Side-chain changes in a minibinder against an Achromobacter HPt domain protein

The target was an HPt (histidine phosphotransfer) domain-containing protein from Achromobacter.

Target sequence: MKKNDNEDPARSLDRRSPAQYERAAHNVVPTAARLRHERRVRTLYELTGADPARIRTLAHAFIKANDIDMGRVQVLHACNDRAALRQLAHRIKGAAQMTGDAQLSRLCSVLSEACLESQGDLLSLDAIVLQLHDALKEFGESCRRMAFDAQP

The binder was a helical miniprotein of 91 residues, starting from this sequence: MTKEEYEEKAEELYEIYNGNDKEEKKKFKKLVKAVRKGKKTLEELLEMMKELYPEAANNPNPDLREFFIKLAKKVIKLIKEVYKYEDEKEQ

Here is the predicted structure of the unmutated complex.
Amino acid sequence: MKKNDNEDPARSLDRRSPAQYERAAHNVVPTAARLRHERRVRTLYELTGADPARIRTLAHAFIKANDIDMGRVQVLHACNDRAALRQLAHRIKGAAQMTGDAQLSRLCSVLSEACLESQGDLLSLDAIVLQLHDALKEFGESCRRMAFDAQP
Amino acid sequence: MTKEEYEEKAEELYEIYNGNDKEEKKKFKKLVKAVRKGKKTLEELLEMMKELYPEAANNPNPDLREFFIKLAKKVIKLIKEVYKYEDEKEQ
């Protein structure tokens, strides 16, 4: 079952940049990012009764919180404030669960566990924060898309 | 409920709401046990959810608080449906 909205598994004989060719087509094979977006949309529609005004209100609330959280992740990581970073991960996880976002939820759990350990752990805190940042960008873009699509 | 519907609901429940760390799994187990016993009303289960997730329940944005309650009701319903299907399959 293939449901990737942001990627097209375009087959290419050009060996230099297969990934560049995979992004050339829309909606042939849904990407993981598109599947995550579709689940967020489905969750918000289900829980709001598909009311456009409620969707806009919630999407804007998530966007605002997400923008603040993205900035805070960077600051707390730079300060090496693991306790505060772990607390922030729990808050971000709440938003992920509210929108049915399994990837973001898992990354928050991974970050929370990493914050309890020394720098010598198998997973680098830097790498986890980078992945979380990318997921937060995707989440914010998805919420902006939902707010835009729900305009009158 | 069809097998396909069950698989989708179980995936959502276990991948998103079960949690991926020890603390969240403990909260999820507590909620599942309470729901499966069948001794609590929906209102009592919602109060339990507020105790388990106080940051969401007490979010300063009233729209997010309302959304949390709707989500809590959805999760409780998912638990009932998923475990009902699984219990019937073990007959």
């Amino acid at each position: 079952m293939k449901k990737n909205d942001n990627e097209d598994p375009a087959r290419s004989l050009d060996r230099r940049s297969p990934a560049q060719y995979e992004r050339a087509a829309h909606n042939v094979v849904p990407t993981a990012a598109r599947l995550r977006h579709e689940r967020r949309v489905r969750t918000l529609y289900e829980l709001t009764g598909a009311d456009p005004a409620r969707i806009r209100t919630l999407a804007h609330a998530f966007i605002k919180a997400n923008d603040i959280d993205m900035g805070r992740v960077q600051v707390l990581h730079a300060c090496n404030d693991r306790a505060a970073l772990r607390q922030l991960a729990h808050r971000i996880k709440g938003a992920a669960q509210m929108t049915g976002d399994a990837q973001l939820s898992r990354l928050c759990s991974v970050l929370s566990e990493a914050c309890l350990e020394s720098q010598g752990d198998l997973l680098s805190l830097d790498a986890i924060v980078l992945q979380l940042h990318d997921a937060l960008k995707e989440f914010g873009e998805s919420c902006r898309r939902m707010a835009f699509d729900a305009q009158p | 409920m069809t097998k396909e519907e069950y698989e989708e609901k179980a995936e959502e429940l276990y991948e998103i709401y079960n949690g991926n760390d020890k603390e969240e799994k403990k909260k999820f187990k507590k909620l599942v046990k309470a729901v499966r016993k069948g001794k609590k009303t929906l209102e009592e289960l919602l109060e339990m959810m507020k105790e388990l997730y106080p940051e969401a329940a007490n979010n300063p944005n009233p729209d997010l608080r309302e959304f949390f309650i709707k989500l809590a009701k959805k999760v409780i319903k998912l638990i009932k449906e998923v475990y009902k299907y699984e219990d019937e399959k073990e007959q």

The site on the target was mostly helical. It included a nonpolar patch formed by L44, L47, L58, F62 and M98, a polar stretch around K93, Q97 and S109, and a loop containing P9. Every structure and binding effect described here was computed rather than measured. Each variant was built on, and compared with, the best design so far, called the current lead; mutations always refer to the binder.

Variant 1. With F67D present, the binder's hold on the target was predicted to loosen sharply. In helix 5, F67 had nestled among target L44, L47, L58, F62 and M98, whereas the aspartate variant could not be placed reliably. Burying a charge among nonpolar side chains is costly, which probably compounded the loss of the ring.

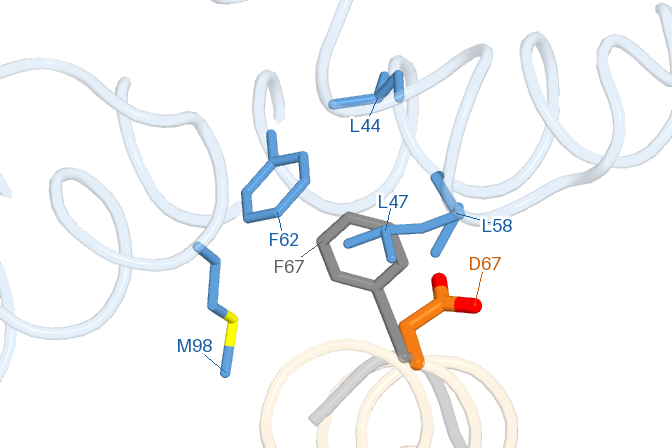
F67D overlaid on the earlier pose, with the old side chain gray, the new one orange, and target L44, L47, L58, F62 and M98 blue. The close-ups each come from a single predicted structure, whose polar contacts are dashed; the description keeps to bonds found in a majority of the models.

Variant 2. The D21I variant's predicted engagement with the target faded badly. The binder's loop residue D21 had formed a salt bridge with target K93 and a hydrogen bond to S109. An isoleucine side chain can do neither, which may explain why no dependable binding arrangement emerged.

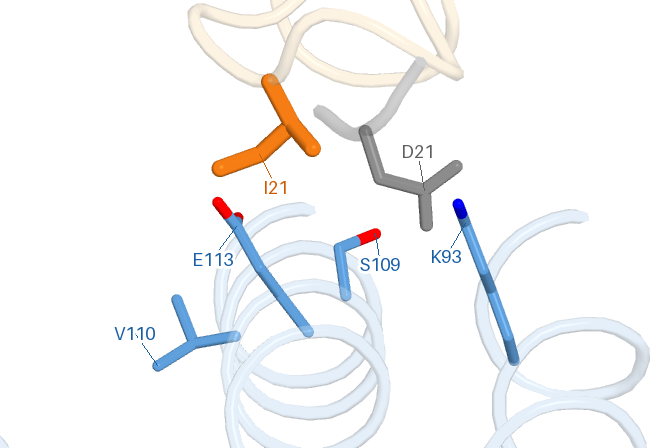
D21I beside target K93, S109, V110 and E113.

Variant 3. The variant combining E12D and L71P was expected to bind far less avidly than the current lead. Binder E12 had only grazed target R39, while L71 had rested against target L47 and M98. The new complex was too uncertain to interpret. Proline plausibly disrupted helix 5, although the mutations were not tested separately.

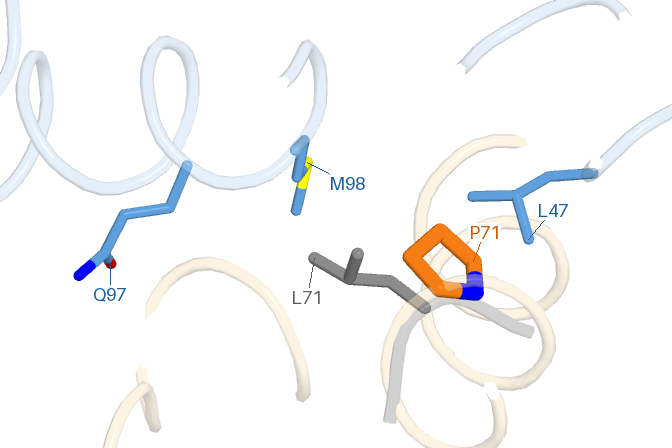
L71P overlaid on the earlier pose, with target L47, Q97 and M98.

Variant 4. The binder with L52I was a stronger predicted hit than the current lead, and replaced it. Neither side chain at this helix 3 position kept in contact with the target. Elsewhere, binder E15 gained a salt bridge with target R39 and binder E55 met target R91, while binder D21 lost its hydrogen bond to target S109. The effect may have been indirect, through the binder's own packing.

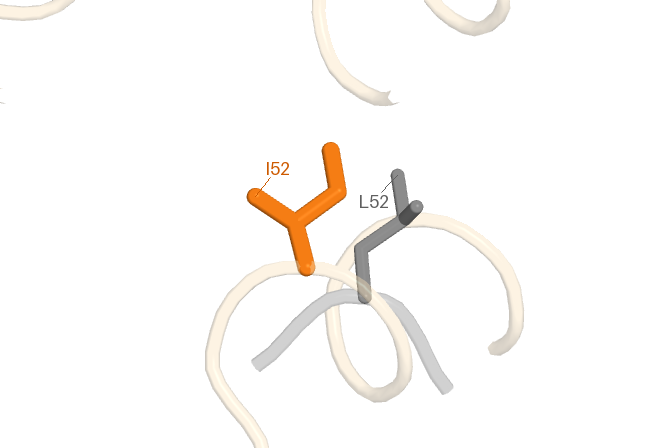
L52I with the old binder overlaid on the new pose and no target residue near enough to draw.

Variant 5. Taken on its own, R36K appeared binding-neutral in the prediction and was not kept. In helix 2, arginine had leaned on target P9 and hydrogen-bonded to its backbone. Lysine preserved the packing without the hydrogen bond, suggesting that this bond contributed little.

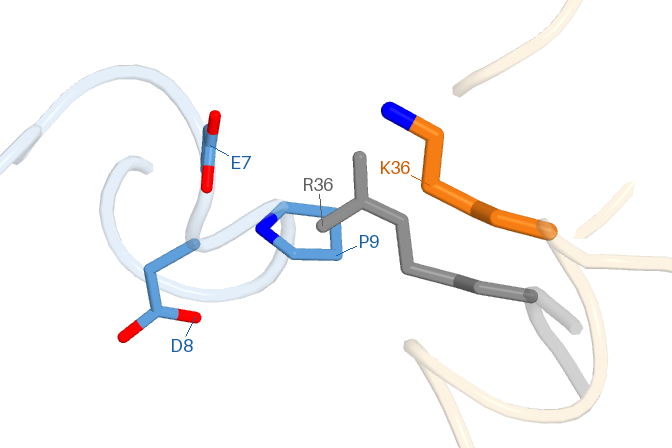
R36K beside target E7, D8 and P9.

Variant 6. For E55Y, the computed verdict was much worse binding. In helix 4, E55 had lain against target H90 and R91; with tyrosine, the binder had no trustworthy placement. A bulky neutral ring may have suited this basic surface less well than a flexible acid.

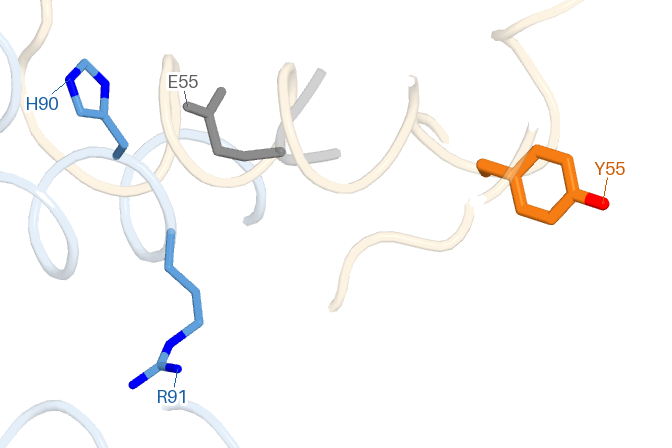
E55Y overlaid on the earlier pose, with target H90 and R91.

Variant 7. With E15D and N59D present, the binder's hold was predicted to tighten, and both joined the current lead. In helix 1, D15 kept the salt bridge to target R39 and also touched A102. Binder loop position 59, formerly just brushing target M98, now formed a salt bridge with R91. Hydrogen bonds also appeared from the binder's I16 backbone and Y53 to target Q97, and from binder D21 to target S112. Pairing acids with arginines plausibly helped, but neither mutation could be credited alone.

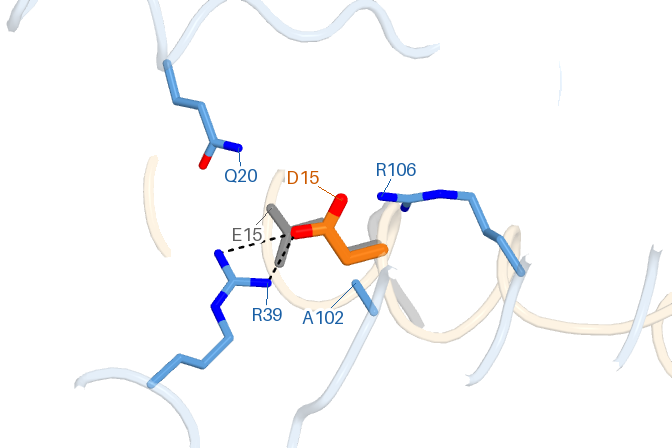
E15D beside target Q20, R39, A102 and R106.

Variant 8. With N61D and E86Y, modelled engagement fell steeply. Binder loop position 61 skimmed target A61 both before and after. In helix 5, position 86 exchanged a marginal contact with target S12 for packing against E7. These contacts did not explain so large a loss.

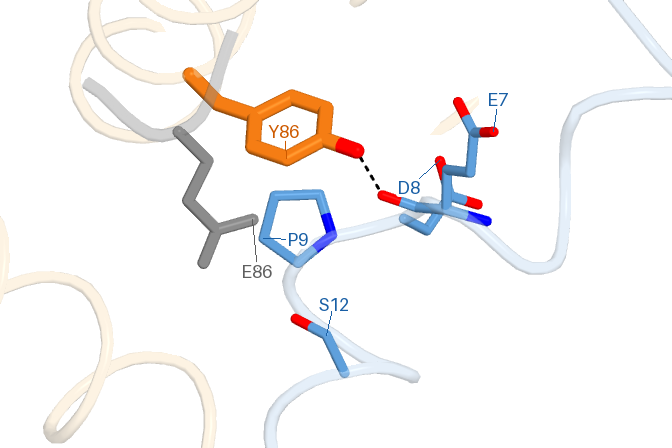
E86Y beside target E7, D8, P9 and S12.

Variant 9. The Y6I variant was expected to bind about as well as the current lead, which stayed in place. In helix 1, Y6 had scarcely reached target R16, and isoleucine found no lasting partner. The pose shifted and binder F67 lost contact with target T48, apparently at little cost.

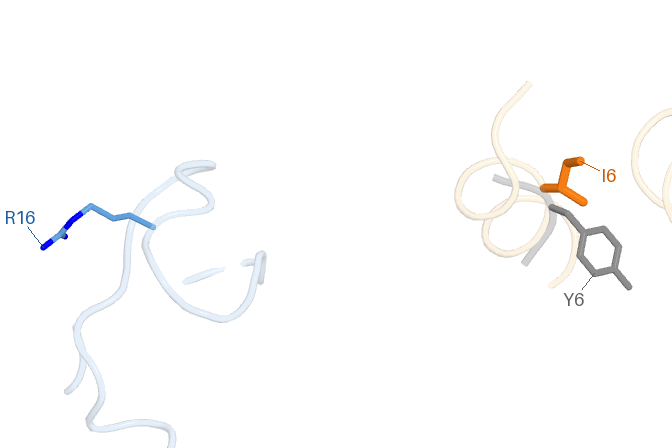
Y6I beside target R16.

Variant 10. The binder with Y53N and F67K was a far weaker predicted hit. Its loop position 53 left target Q97 to hydrogen-bond with the H90 backbone. Binder K67 touched target L58 and bonded to the L47 backbone, but gave up most of the ring's nonpolar contacts. Binder D21 also lost its salt bridge to target K93. As with F67D, charge in the nonpolar patch was a likely cause, though Y53N may have contributed.

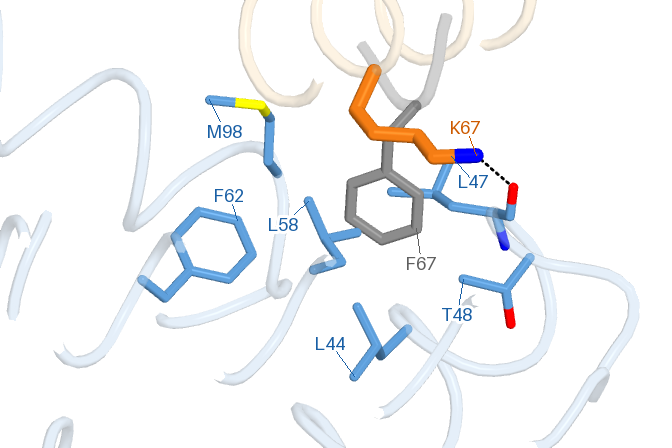
F67K beside target L44, L47, T48, L58, F62 and M98.

Variant 11. By itself, F68D appeared to disfavor predicted binding strongly. This helix 5 position still touched target M98, but binder I16 lost its backbone hydrogen bond to target Q97, and binder D21 lost its links to target K93 and S112. The ring may have supported the binder's shape, so that replacing it disturbed distant contacts.

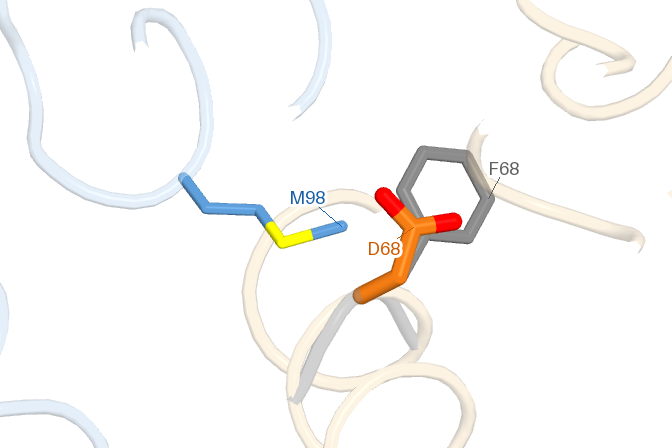
F68D beside target M98.

Variant 12. For D21Y, the computed binding verdict was far worse. Tyrosine still lay against target S109, but lacked the aspartate's salt bridge to K93 and hydrogen bonds to S109 and S112. Neighboring binder residues G19, N20 and K22 lost hydrogen bonds too. Together with D21I, this suggested that the loop needed a small acidic side chain here.

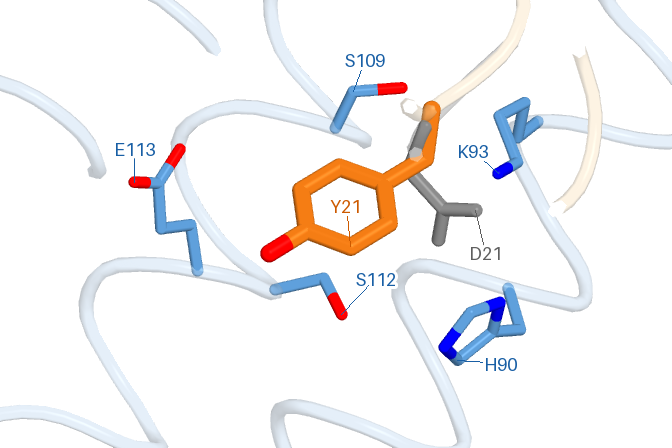
D21Y beside target H90, K93, S109, S112 and E113.

Variant 13. With G19S present, the binder's hold was predicted to loosen greatly. At the end of helix 1, G19 had made a backbone hydrogen bond with target S109. Serine instead touched target A102, while binder I16 and D21 lost hydrogen bonds. Glycine probably allowed a close approach or backbone turn that serine could not match.

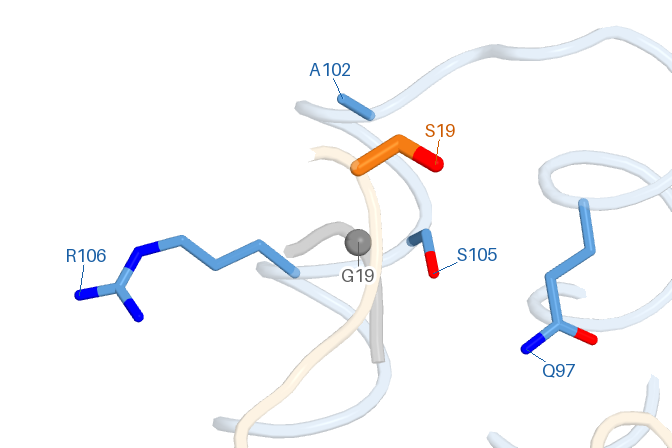
G19S beside target Q97, A102, S105 and R106.

Variant 14. The L71F variant's modelled engagement intensified, making it the current lead. In helix 5, leucine had contacted target L47, Q97 and M98. Phenylalanine retained Q97 and M98, and binder K22 gained packing against target E113. The broader ring may have fitted this surface better despite leaving L47.

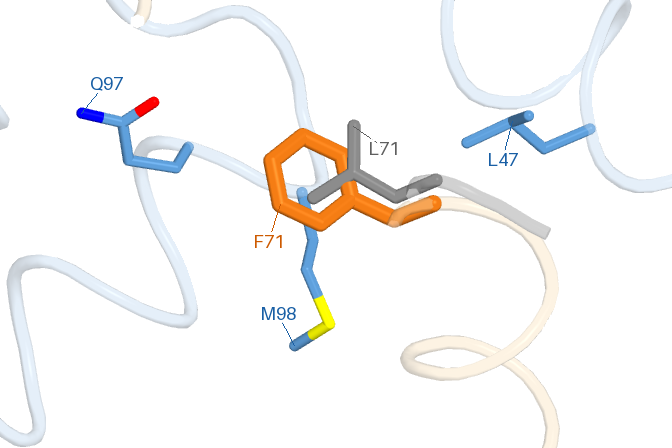
L71F beside target L47, Q97 and M98.

Variant 15. The L64I variant was expected to bind about as avidly as the current lead and was not retained. Both side chains at this helix 5 position sat against target A61 and F62. The pose shifted, adding contacts with target K93 while helix 1 lost some with target L13 and R16, changes that may have offset each other.

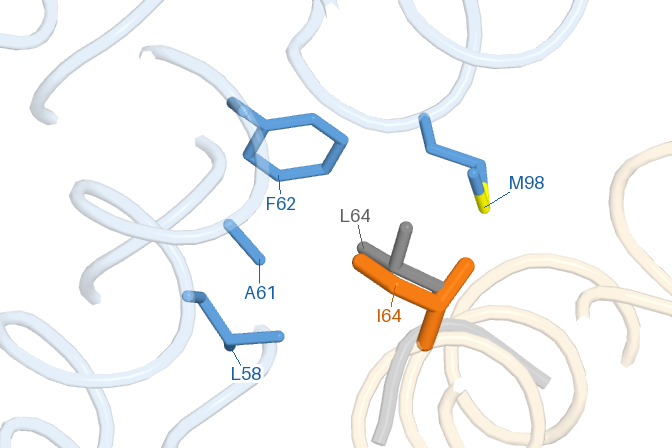
L64I beside target L58, A61, F62 and M98.

Variant 16. The binder with E11W and F71L was a weaker predicted hit than the current lead. In helix 1, E11 had grazed target A19 and Q20, and tryptophan made no persistent contact. Binder L71 regained target L47, but links from binder Y17 to target D14 and from binder D21 to target R86 disappeared. Undoing L71F probably contributed, while the tryptophan's share remained unknown.

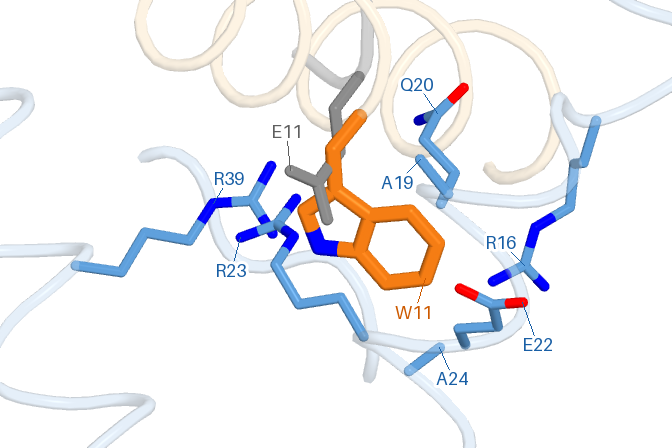
E11W with nearby target residues, including R16, A19, Q20 and R39.

Variant 17. Taken alone, Y53E appeared neutral for predicted binding and was not adopted. This loop position traded a hydrogen bond and packing with target Q97 for a salt bridge with K93. The new charge pair may have balanced losses elsewhere, including the backbone hydrogen bonds joining binder G19 and D21 to target S109.

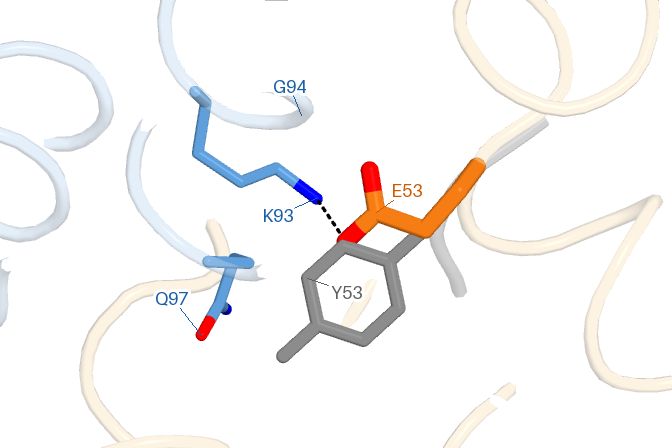
Y53E beside target K93, G94 and Q97.

Variant 18. For Y17F with F68Y, the computed verdict was steady binding, and the current lead stood. In helix 1, position 17 lost its packing against target L13 and D14 and its hydrogen bond to D14. Binder Y68 still met target M98. Set beside F68D, this suggested that keeping an aromatic ring mattered at position 68.

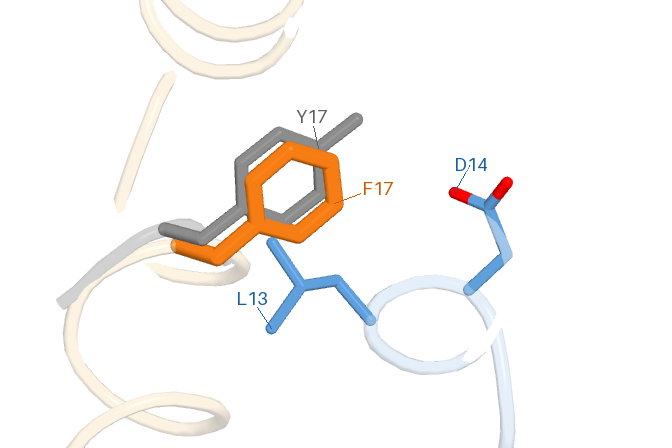
Y17F beside target L13 and D14.

The best design overall was variant 14, which carried E15D, L52I, N59D and L71F. It ranked far above the start in predicted binding, and its interface was modelled with confidence.

Final sequence: MTKEEYEEKAEELYDIYNGNDKEEKKKFKKLVKAVRKGKKTLEELLEMMKEIYPEAANDPNPDLREFFIKFAKKVIKLIKEVYKYEDEKEQ

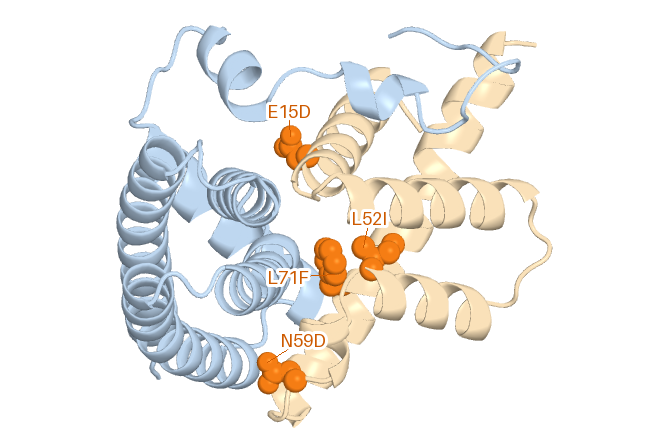
The whole final complex, with the target pale blue, the binder pale orange and the side chains that differ from the start as orange spheres.

Against this target, the predictions favored a nonpolar face on binder helix 5. This meant phenylalanine at 67 in the target's nonpolar patch, an aromatic ring at 68 beside target M98, phenylalanine over leucine at 71, and either leucine or isoleucine at 64.

On the polar side, they favored glycine at binder position 19 and aspartate at 21, facing target S109 and S112, and glutamate over tyrosine at binder position 55, beside target H90 and R91. Aspartates at binder positions 15 and 59 were favored as a pair, although only D15 held salt bridges in the final complex, to target R39 and R106. Isoleucine at binder position 52 seemed to help indirectly, while positions 6, 36 and 53 each tolerated a substitution. The changes to avoid, by these predictions, were charge at 67 or 68, a side chain at 19, bulky uncharged residues at 21 or 55, and probably proline within helix 5.